# Reading a nanobody interface, step by step

The starting design is a nanobody that sits against a mostly helical face of its target, a helix-turn-helix domain-containing protein from Gammaproteobacteria. No experiments stand behind these structures or outcomes; all are predictions.

Target: IPADPLVGIHEHPAQPWSLESLAARAGMSRSAFARSFHDTVGCTPGQYLQDWRIALVQRGLRQGRPLKQLADEVGYAGEAALSRAFKAQVGHSPRMWRKSSL

Starting nanobody: QVQLQESGGGLVQPGGSLRLSCAASGDVDDINLVGWYRQSPGKQRELVATITARGYTNHVYSVKGRFTISRENAKNAWYLQMNSLKPEDTGVYYCHALDLDGRESWGQGTQVTVSS

Folding the sequences together gives this model.
């Protein structure tokens, strides 16, 4: 069931999840997992993981937590890498997004 | 913690339509994935459709083109529009949510019966 593999993944946000490691966790080949995941969730595993990590950062920003700490928690190499990914997906830098969300 | 309440089930003729609603309360901003599942008599609960927080949707093959999952953010509610209903769609339909920390929540279910 698609939800069961996702439940375990959410316990480890900093893990460098790959298609291969996700497939192994589900007991499937890479190609079978990618197909099944898209057919179940509606996006690629990579897109899901990125969306999820950005959502965790957004929650942390609303709680007033520092971006450097959040980057470490969700597995980005640093603030710069997180800021680039955040802006690409959300449309604003984390600093700007926090201002508009408060 | 998220609490879910389904509504909108009922008895309908083949070819008819129903709209199921799933209302969420509690930590609703933490919801990352919502799904509708159904359980037919004597069978295991099965996935019907999902929607992510970003709005990506998917529907299993047996309902594709007939059912549509959607979200209304203003009411913290999700819907399953069910058109062209068939007797094999009969079952208890459950709303399911997965939050950002991997916690699952289930509603109590709503009965859908498709019979002539």
């Amino acid at each position: 069931i698609p939800a069961d593999p996702l439940v375990g993944i959410h316990e480890h946000p900093a893990q460098p999840w790959s298609l291969e490691s996700l497939a192994a966790r589900a007991g499937m080949s890479r190609s079978a997992f990618a197909r099944s995941f898209h057919d179940t969730v509606g996006c690629t595993p990579g897109q899901y993981l990125q969306d999820w990590r950005i959502a965790l950062v957004q929650r942390g920003l609303r709680q007033g937590r520092p971006l450097k700490q959040l980057a470490d928690e969700v597995g980005y190499a640093g603030e710069a890498a997180l800021s680039r990914a955040f802006k690409a997906q959300v449309g604003h830098s984390p600093r700007m997004w926090r201002k508009s969300s408060l | 913690q998220v609490q879910l309440q389904e509504s909108g089930g009922g008895l309908v003729q083949p070819g008819g339509s129903l709209r199921l609603s799933c209302a969420a309360s509690g930590d609703v901003d933490d919801i990352n994935l919502v799904g509708w599942y159904r359980q037919s008599p004597g069978k295991q609960r099965e996935l019907v459709a999902t929607i992510t927080a970003r709005g990506y949707t998917n529907h299993v093959y047996s309902v594709k083109g007939r059912f549509t999952i959607s979200r209304e953010n203003a009411k913290n509610a999700w819907y399953l529009q069910m058109n062209s209903l068939k007797p094999e769609d009969t079952g208890v339909y459950y709303c399911h949510a997965l939050d950002l920390d991997g916690r699952e929540s289930w509603g109590q279910g709503t009965q859908v019966t498709v019979s002539s």

Numbering runs sequentially along each chain, without an antibody scheme. The binder's CDR1 loop meets target Tyr48 and Arg59, while CDR2 stretches from target Asp39 to Asp51 and Gln89. CDR3 reaches target Leu6, Val7 and His10, and sets Leu100 against target Trp52, Ala55, Leu56 and Arg59.

Each step mutates the binder and is compared with the baseline, the best design so far.

## 1. Positions 50, 57 and 98

Tyrosine goes in place of Thr50, proline in place of Thr57 and glutamine in place of Leu98. Thr50 hydrogen-bonds to the backbone of target Thr40, Thr57 grazes target Val41 and Gly42, and Leu98 rests against target Leu6 and His10. Does this variant hold on more tightly?

Seemingly not; its predicted grip loosens greatly, and the baseline stays. No reliable pose emerges. Added bulk, a constrained backbone or lost hydrophobic contact could each be responsible.

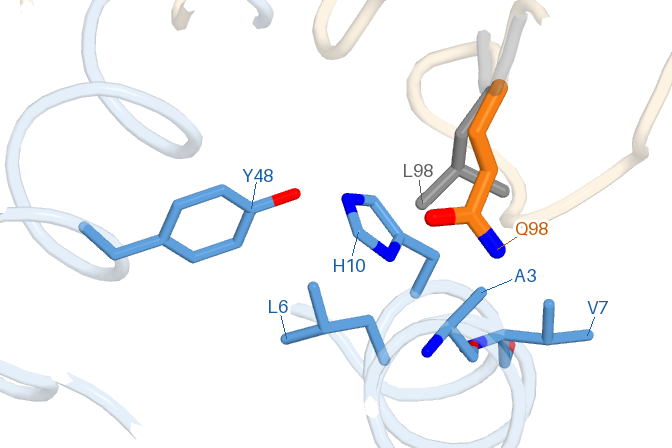
Glutamine in place of Leu98, overlaid on the earlier pose near target Leu6 and His10, with the old side chain gray, the new orange and target residues blue. Here and below, any dashes link polar atoms that lie close in one sampled model; a bond that most other predictions lack is treated as absent in the text.

## 2. Positions 29, 30 and 98

Take serine in place of Asp29, asparagine in place of Asp30 and isoleucine in place of Leu98. Asp29 brushes target Arg62, Asp30 forms a salt bridge with target Arg59, and Leu98 meets target Leu6 and His10. Would you expect these to help engagement?

No, they should hinder it severely, and are discarded. The binder cannot be placed with confidence. Removing negative charge beside target arginines may contribute, as may isoleucine's different shape.

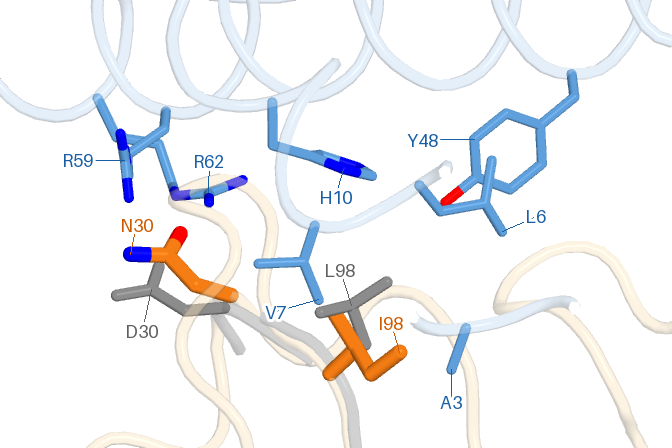
Isoleucine at 98 and asparagine at 30, overlaid on the earlier pose near target Leu6, His10 and Arg59.

## 3. Positions 98 and 104

Phenylalanine goes in place of Leu98, beside target Leu6 and His10, and aspartate in place of Glu104, which touches target Val7. In what direction, if any, would these move binding?

Steeply downward, by prediction, so the baseline holds. The pose is uncertain. The ring may crowd the target, or the shorter acid may fall short of it.

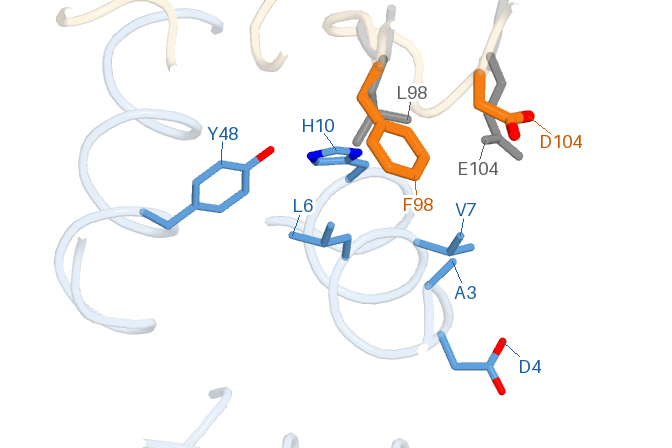
Phenylalanine at 98 and aspartate at 104, with target Leu6, Val7 and His10.

## 4. Positions 54 and 102

Consider lysine in place of Arg54 and histidine in place of Gly102. Arg54 pairs with target Asp51 and touches target Gln89, while Gly102 skims target Val7 and His10. Which direction does predicted binding move?

Far downward, and neither mutation stays. No dependable complex is found. Lysine preserves the charge, so suspicion falls on its different shape or on a ring replacing a flexible glycine.

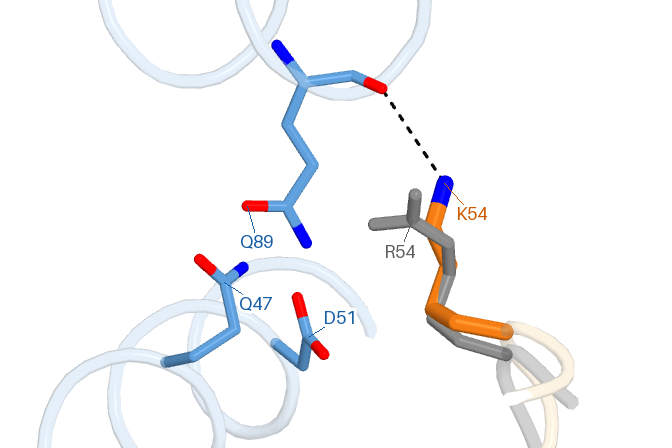
Lysine in place of Arg54, with target Gln47, Asp51 and Gln89.

## 5. Positions 32 and 54

Phenylalanine goes in place of Asn32, which hydrogen-bonds to target Tyr48, and glycine in place of Arg54, the salt-bridge partner of target Asp51. Would the binder bind better or worse?

Better, the prediction says, and this becomes the baseline. Phe32 nestles against target Tyr48, Asp51, Trp52 and Ala55, and Gly54's backbone hydrogen-bonds to target Asp51. Asp29 gains a salt bridge and backbone hydrogen bond with target Arg62, while Thr50 loses its hydrogen bond and Leu98 leaves target Leu6. Covering the aromatic patch plausibly outweighs the losses, though neither mutation is tested alone.

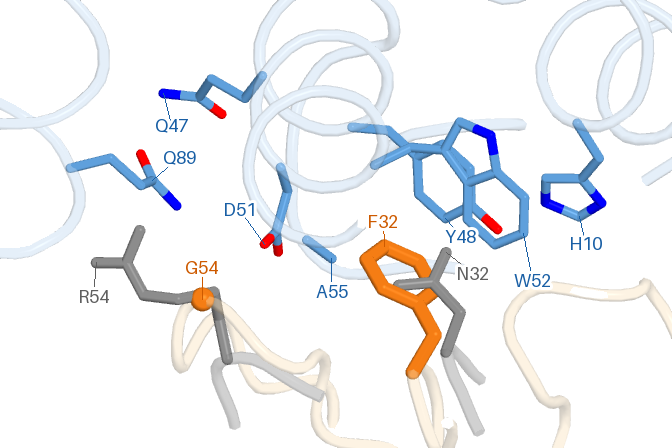
Phenylalanine at 32 and glycine at 54, with target Tyr48, Asp51, Trp52 and Ala55.

## 6. Positions 55 and 99

Tyrosine goes in place of Gly55 and valine in place of Asp99, which only graze target Asp51 and Trp52, respectively. How would you rate this pair?

Harmful to predicted binding, most likely, so it is dropped. Tyr55 finds no lasting partner, Val99 still only grazes target Trp52, and Asp101 loses its salt bridge with target Arg59. The mutations may disturb the loops while adding little contact.

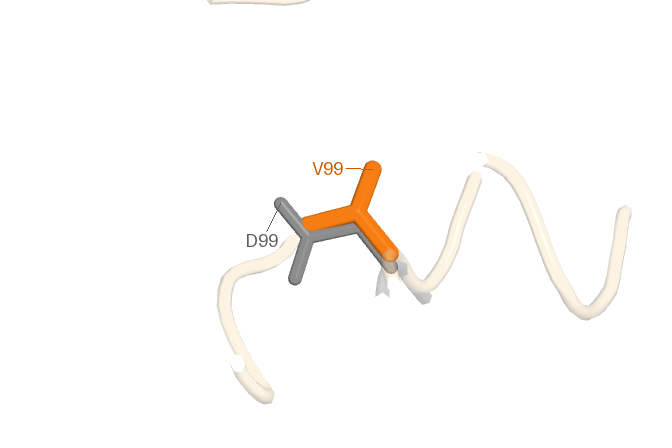
Valine in place of Asp99, with no target residue near enough to draw.

## 7. Positions 32, 56 and 100

Histidine goes in place of both Phe32 and Tyr56, and proline in place of Leu100. Phe32 and Leu100 share target Trp52 and Ala55, and Tyr56 lies along target Cys43, Gln47 and Asp51. Does this variant grip more tightly?

Seemingly not; the predicted hold is much weaker, and the baseline remains. No trustworthy pose results, perhaps because the hydrophobic center is weakened from both sides.

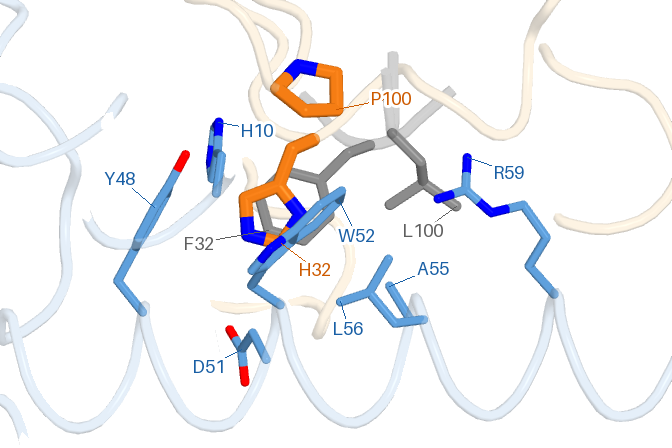
Histidine at 32 and proline at 100, with target Tyr48, Trp52, Ala55 and Leu56.

## 8. Positions 56 and 101

Try histidine in place of Tyr56, beside target Cys43, Gln47 and Asp51, with serine in place of Asp101, which pairs with target Arg59. Would you expect this to help engagement?

No, it should hinder it, so both are left behind. His56 still meets target Cys43 and Gln47 and hydrogen-bonds to target Asp51, but Gly54 loses its bond there. Ser101 hardly reaches target Arg59, making the missing salt bridge a plausible cost.

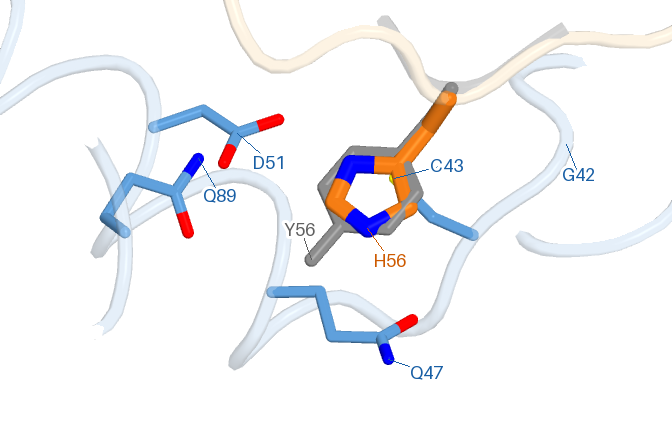
Histidine in place of Tyr56, with target Cys43, Gln47 and Asp51.

## 9. Positions 52, 57 and 98

Asparagine goes in place of both Thr52 and Thr57, and tyrosine in place of Leu98. Thr52 hydrogen-bonds to target Asp51, Thr57 skims target Gly42, and Leu98 now just brushes target His10 and Tyr48. Where, if anywhere, would binding move?

Sharply downward in the prediction, leaving the baseline unchanged. The asparagines preserve the old contacts, and Tyr98 hydrogen-bonds to target His10. Gly54 loses its bond to target Asp51 and Asn58 leaves target Val41, but the contacts do not explain so large a fall.

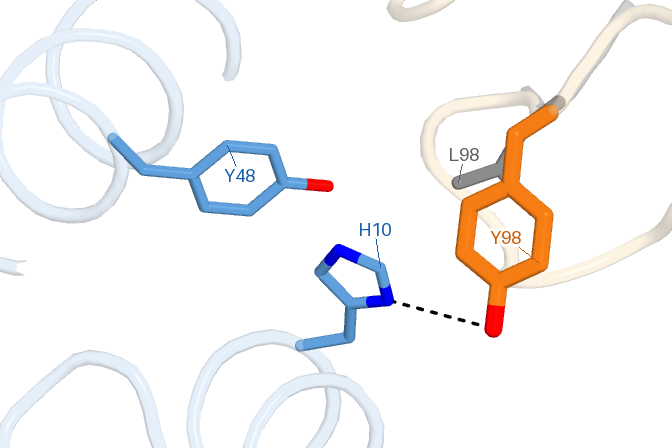
Tyrosine in place of Leu98, with target His10 and Tyr48.

## 10. Positions 52, 53 and 102

Arginine goes in place of Thr52, and serine in place of both Ala53 and Gly102. Thr52 hydrogen-bonds to target Asp51, Ala53 grazes that residue, and Gly102 has no consistent partner. Which direction does predicted binding move?

Upward, and all three enter the baseline. Arg52 forms a salt bridge with target Asp51 and leans on target Cys43 and Tyr48, while the serines make only glancing contacts. Arginine's reach may be the advantage, even though Asp29's salt bridge and Gly54's hydrogen bond disappear.

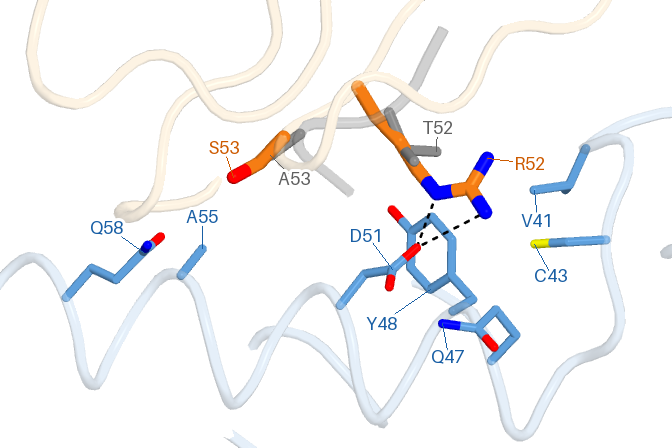
Arginine at 52 and serine at 53, with target Cys43, Tyr48, Asp51 and Gln58.

## 11. Positions 52 and 56

Take asparagine in place of Arg52 and histidine in place of Tyr56. Both old residues touch target Asp51, the arginine through a salt bridge. Would binding be better or worse?

Neither; it should be similar, and the baseline is kept. Both new residues hydrogen-bond to target Asp51, His56 meets target Cys43 and Gln47, and Asp29 regains its salt bridge. These may offset arginine's removal, suggesting that position 52 need not be charged.

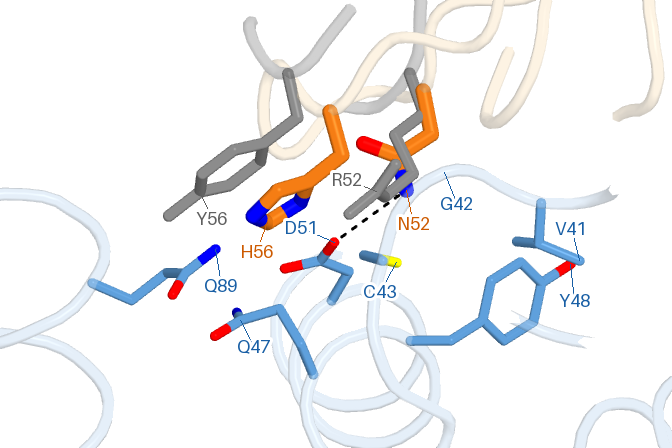
Asparagine at 52 and histidine at 56, with target Cys43, Gln47 and Asp51.

## 12. Positions 32 and 102

Leucine goes in place of Phe32, which covers target Tyr48 and Trp52, and tyrosine in place of Ser102, which brushes target His10 and Trp52. How would you rate these mutations?

Very harmful to predicted binding, most likely, and neither is retained. The pose is unresolved. Leucine may cover the aromatic patch poorly, and a ring at 102, as in step 4, may not fit.

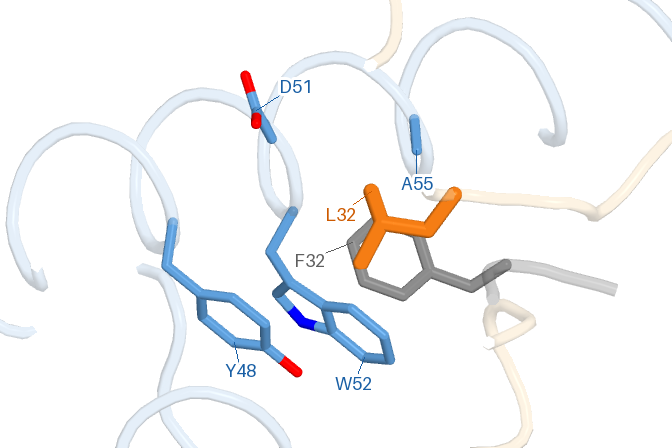
Leucine in place of Phe32, with target Tyr48, Asp51, Trp52 and Ala55.

## 13. Positions 52, 100 and 101

Glutamate goes in place of Arg52, isoleucine in place of Leu100 and arginine in place of Asp101. Arg52 pairs with target Asp51, Leu100 lies against target Trp52 and Leu56, and Asp101 pairs with target Arg59. Does this variant hold on more tightly?

Seemingly not; its predicted grip slackens drastically, so the baseline stands. No convincing complex forms. Both charge reversals would bring like charges together, which leaves isoleucine's own effect unknown.

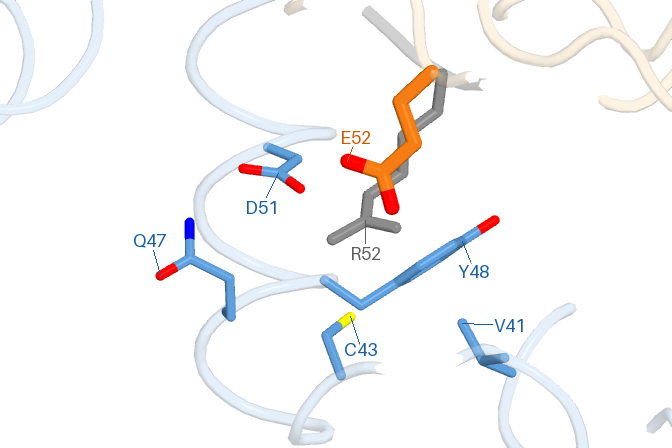
Glutamate in place of Arg52, overlaid on the earlier pose near target Tyr48 and Asp51.

## 14. Positions 29 and 52

Consider leucine in place of Asp29, whose backbone hydrogen-bonds to target Arg62, and glutamine in place of Arg52, which meets target Cys43, Tyr48 and Asp51. Would you expect these to help engagement?

Yes, they should help, and the baseline takes both. Leu29 keeps the backbone bond and settles against target Arg62. Gln52 touches target Tyr48 and hydrogen-bonds to target Asp51. Gly54 recovers its hydrogen bond, and Tyr56 again meets target Cys43 and Gln47. Glutamine may leave its neighbors more room, while leucine suits arginine's hydrocarbon stem.

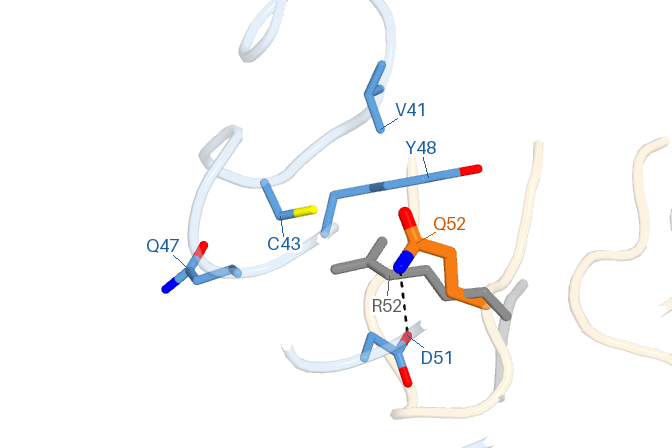
Glutamine in place of Arg52, with target Cys43, Tyr48 and Asp51.

## 15. Positions 30 and 57

Proline goes in place of both Asp30, now only skimming target Arg59 and Arg62, and Thr57, which grazes target Gly42. In what direction, if any, would binding move?

Far downward, by prediction, and the prolines are discarded. Pro30 rests on target Arg59, but Pro57 has no stable contact. Although Tyr56 gains a hydrogen bond to target Gln89, Leu29 loses target Arg62 and Gln52 leaves target Tyr48. Proline's rigid backbone may reshape the loops.

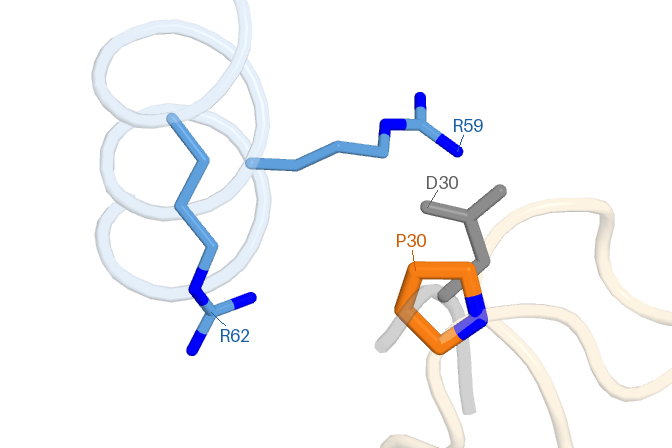
Proline in place of Asp30, with target Arg59 and Arg62.

## 16. Positions 53 and 56

Try glutamate in place of Ser53, which brushes target Asp51, Ala55 and Gln58, and isoleucine in place of Tyr56, which lines target Cys43, Gln47 and Asp51. Which direction does predicted binding move?

Strongly downward, so the baseline holds. Glu53 makes no persistent contact, Ile56 only skims the surface, and both Gln52 and Gly54 lose their hydrogen bonds to target Asp51. Charge repulsion or the missing ring could be responsible.

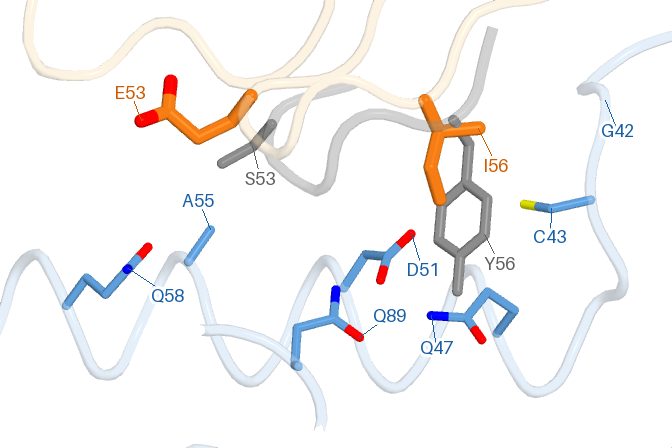
Isoleucine at 56 and glutamate at 53, with target Cys43, Gln47, Asp51 and Gln58.

## 17. Positions 32, 52 and 56

Isoleucine goes in place of Phe32, lysine in place of Gln52 and phenylalanine in place of Tyr56. All the old residues contact target Asp51, and Phe32 and Gln52 also touch target Tyr48. Would the binder bind better or worse?

Much worse, the prediction suggests, and none is adopted. The binder's position is uncertain. Losing the ring at 32 again accompanies a large drop, though the other mutations could contribute.

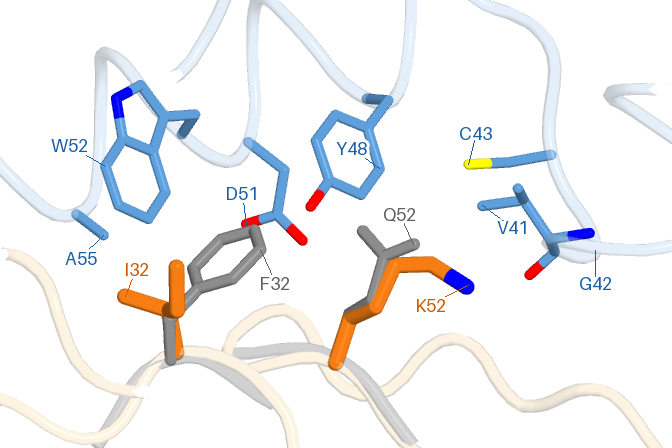
Isoleucine at 32 and lysine at 52, overlaid on the earlier pose near target Tyr48, Asp51 and Trp52.

## 18. Positions 30, 56 and 98

Glutamine goes in place of both Asp30 and Leu98, and threonine in place of Tyr56. Asp30 skims target Arg59 and Arg62, Leu98 brushes target His10 and Tyr48, and Tyr56 covers target Cys43, Gln47 and Asp51. How would you rate this set?

Very harmful to predicted binding, most likely, so the baseline stays. No credible pose appears. Threonine may be too small to replace the ring, but its effect is not isolated.

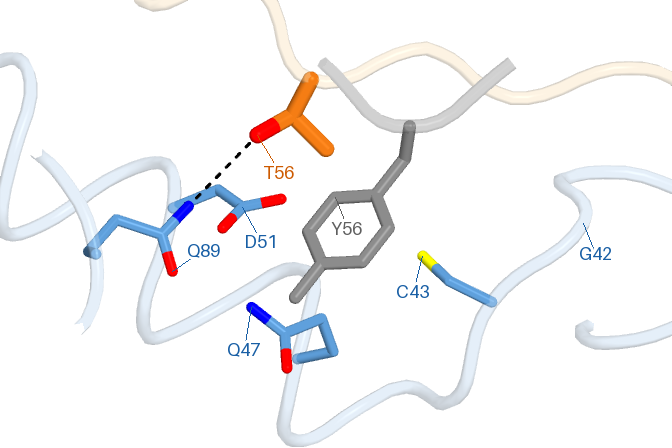
Threonine in place of Tyr56, with target Cys43, Gln47 and Asp51.

## What this target wants

The best design comes from step 14 and carries Leu29, Phe32, Gln52, Ser53, Gly54 and Ser102. It is predicted to bind far better than the start, with a confidently modelled interface.

Final nanobody: QVQLQESGGGLVQPGGSLRLSCAASGDVLDIFLVGWYRQSPGKQRELVATIQSGGYTNHVYSVKGRFTISRENAKNAWYLQMNSLKPEDTGVYYCHALDLDSRESWGQGTQVTVSS

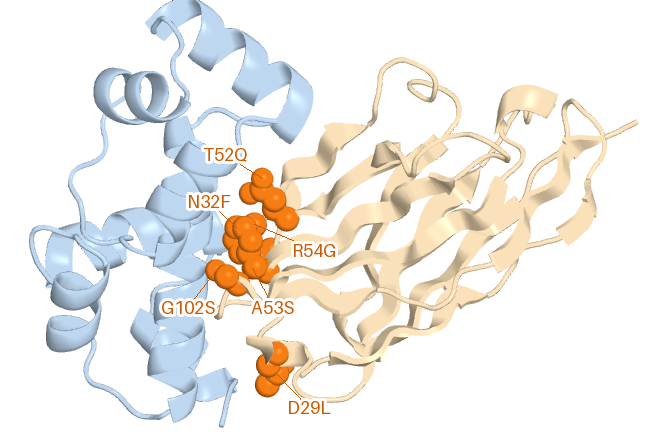
The final complex, with the target pale blue, the binder pale orange and side chains that differ from the start as orange spheres.

The predictions favor a hydrophobic center, with binder Phe32 over target Tyr48, Trp52 and Ala55, and binder Leu100 against target Trp52, Ala55, Leu56 and Arg59. Around target Asp51 they favor a hydrogen-bond donor such as glutamine at binder position 52, glycine at 54 and a ring at 56, tyrosine or possibly histidine. At the edges, binder Asp101 supplies negative charge for target Arg59, Leu29 lies along target Arg62, and Asn58 hydrogen-bonds to the backbone of target Thr40.

The predictions disfavor binder variants with acids at 52 or 53, rings at 102, proline at 30, 57 or 100, or replacements for Phe32, Leu98 or Asp101. Because every step combines mutations, these cautions apply most firmly to the combinations tried.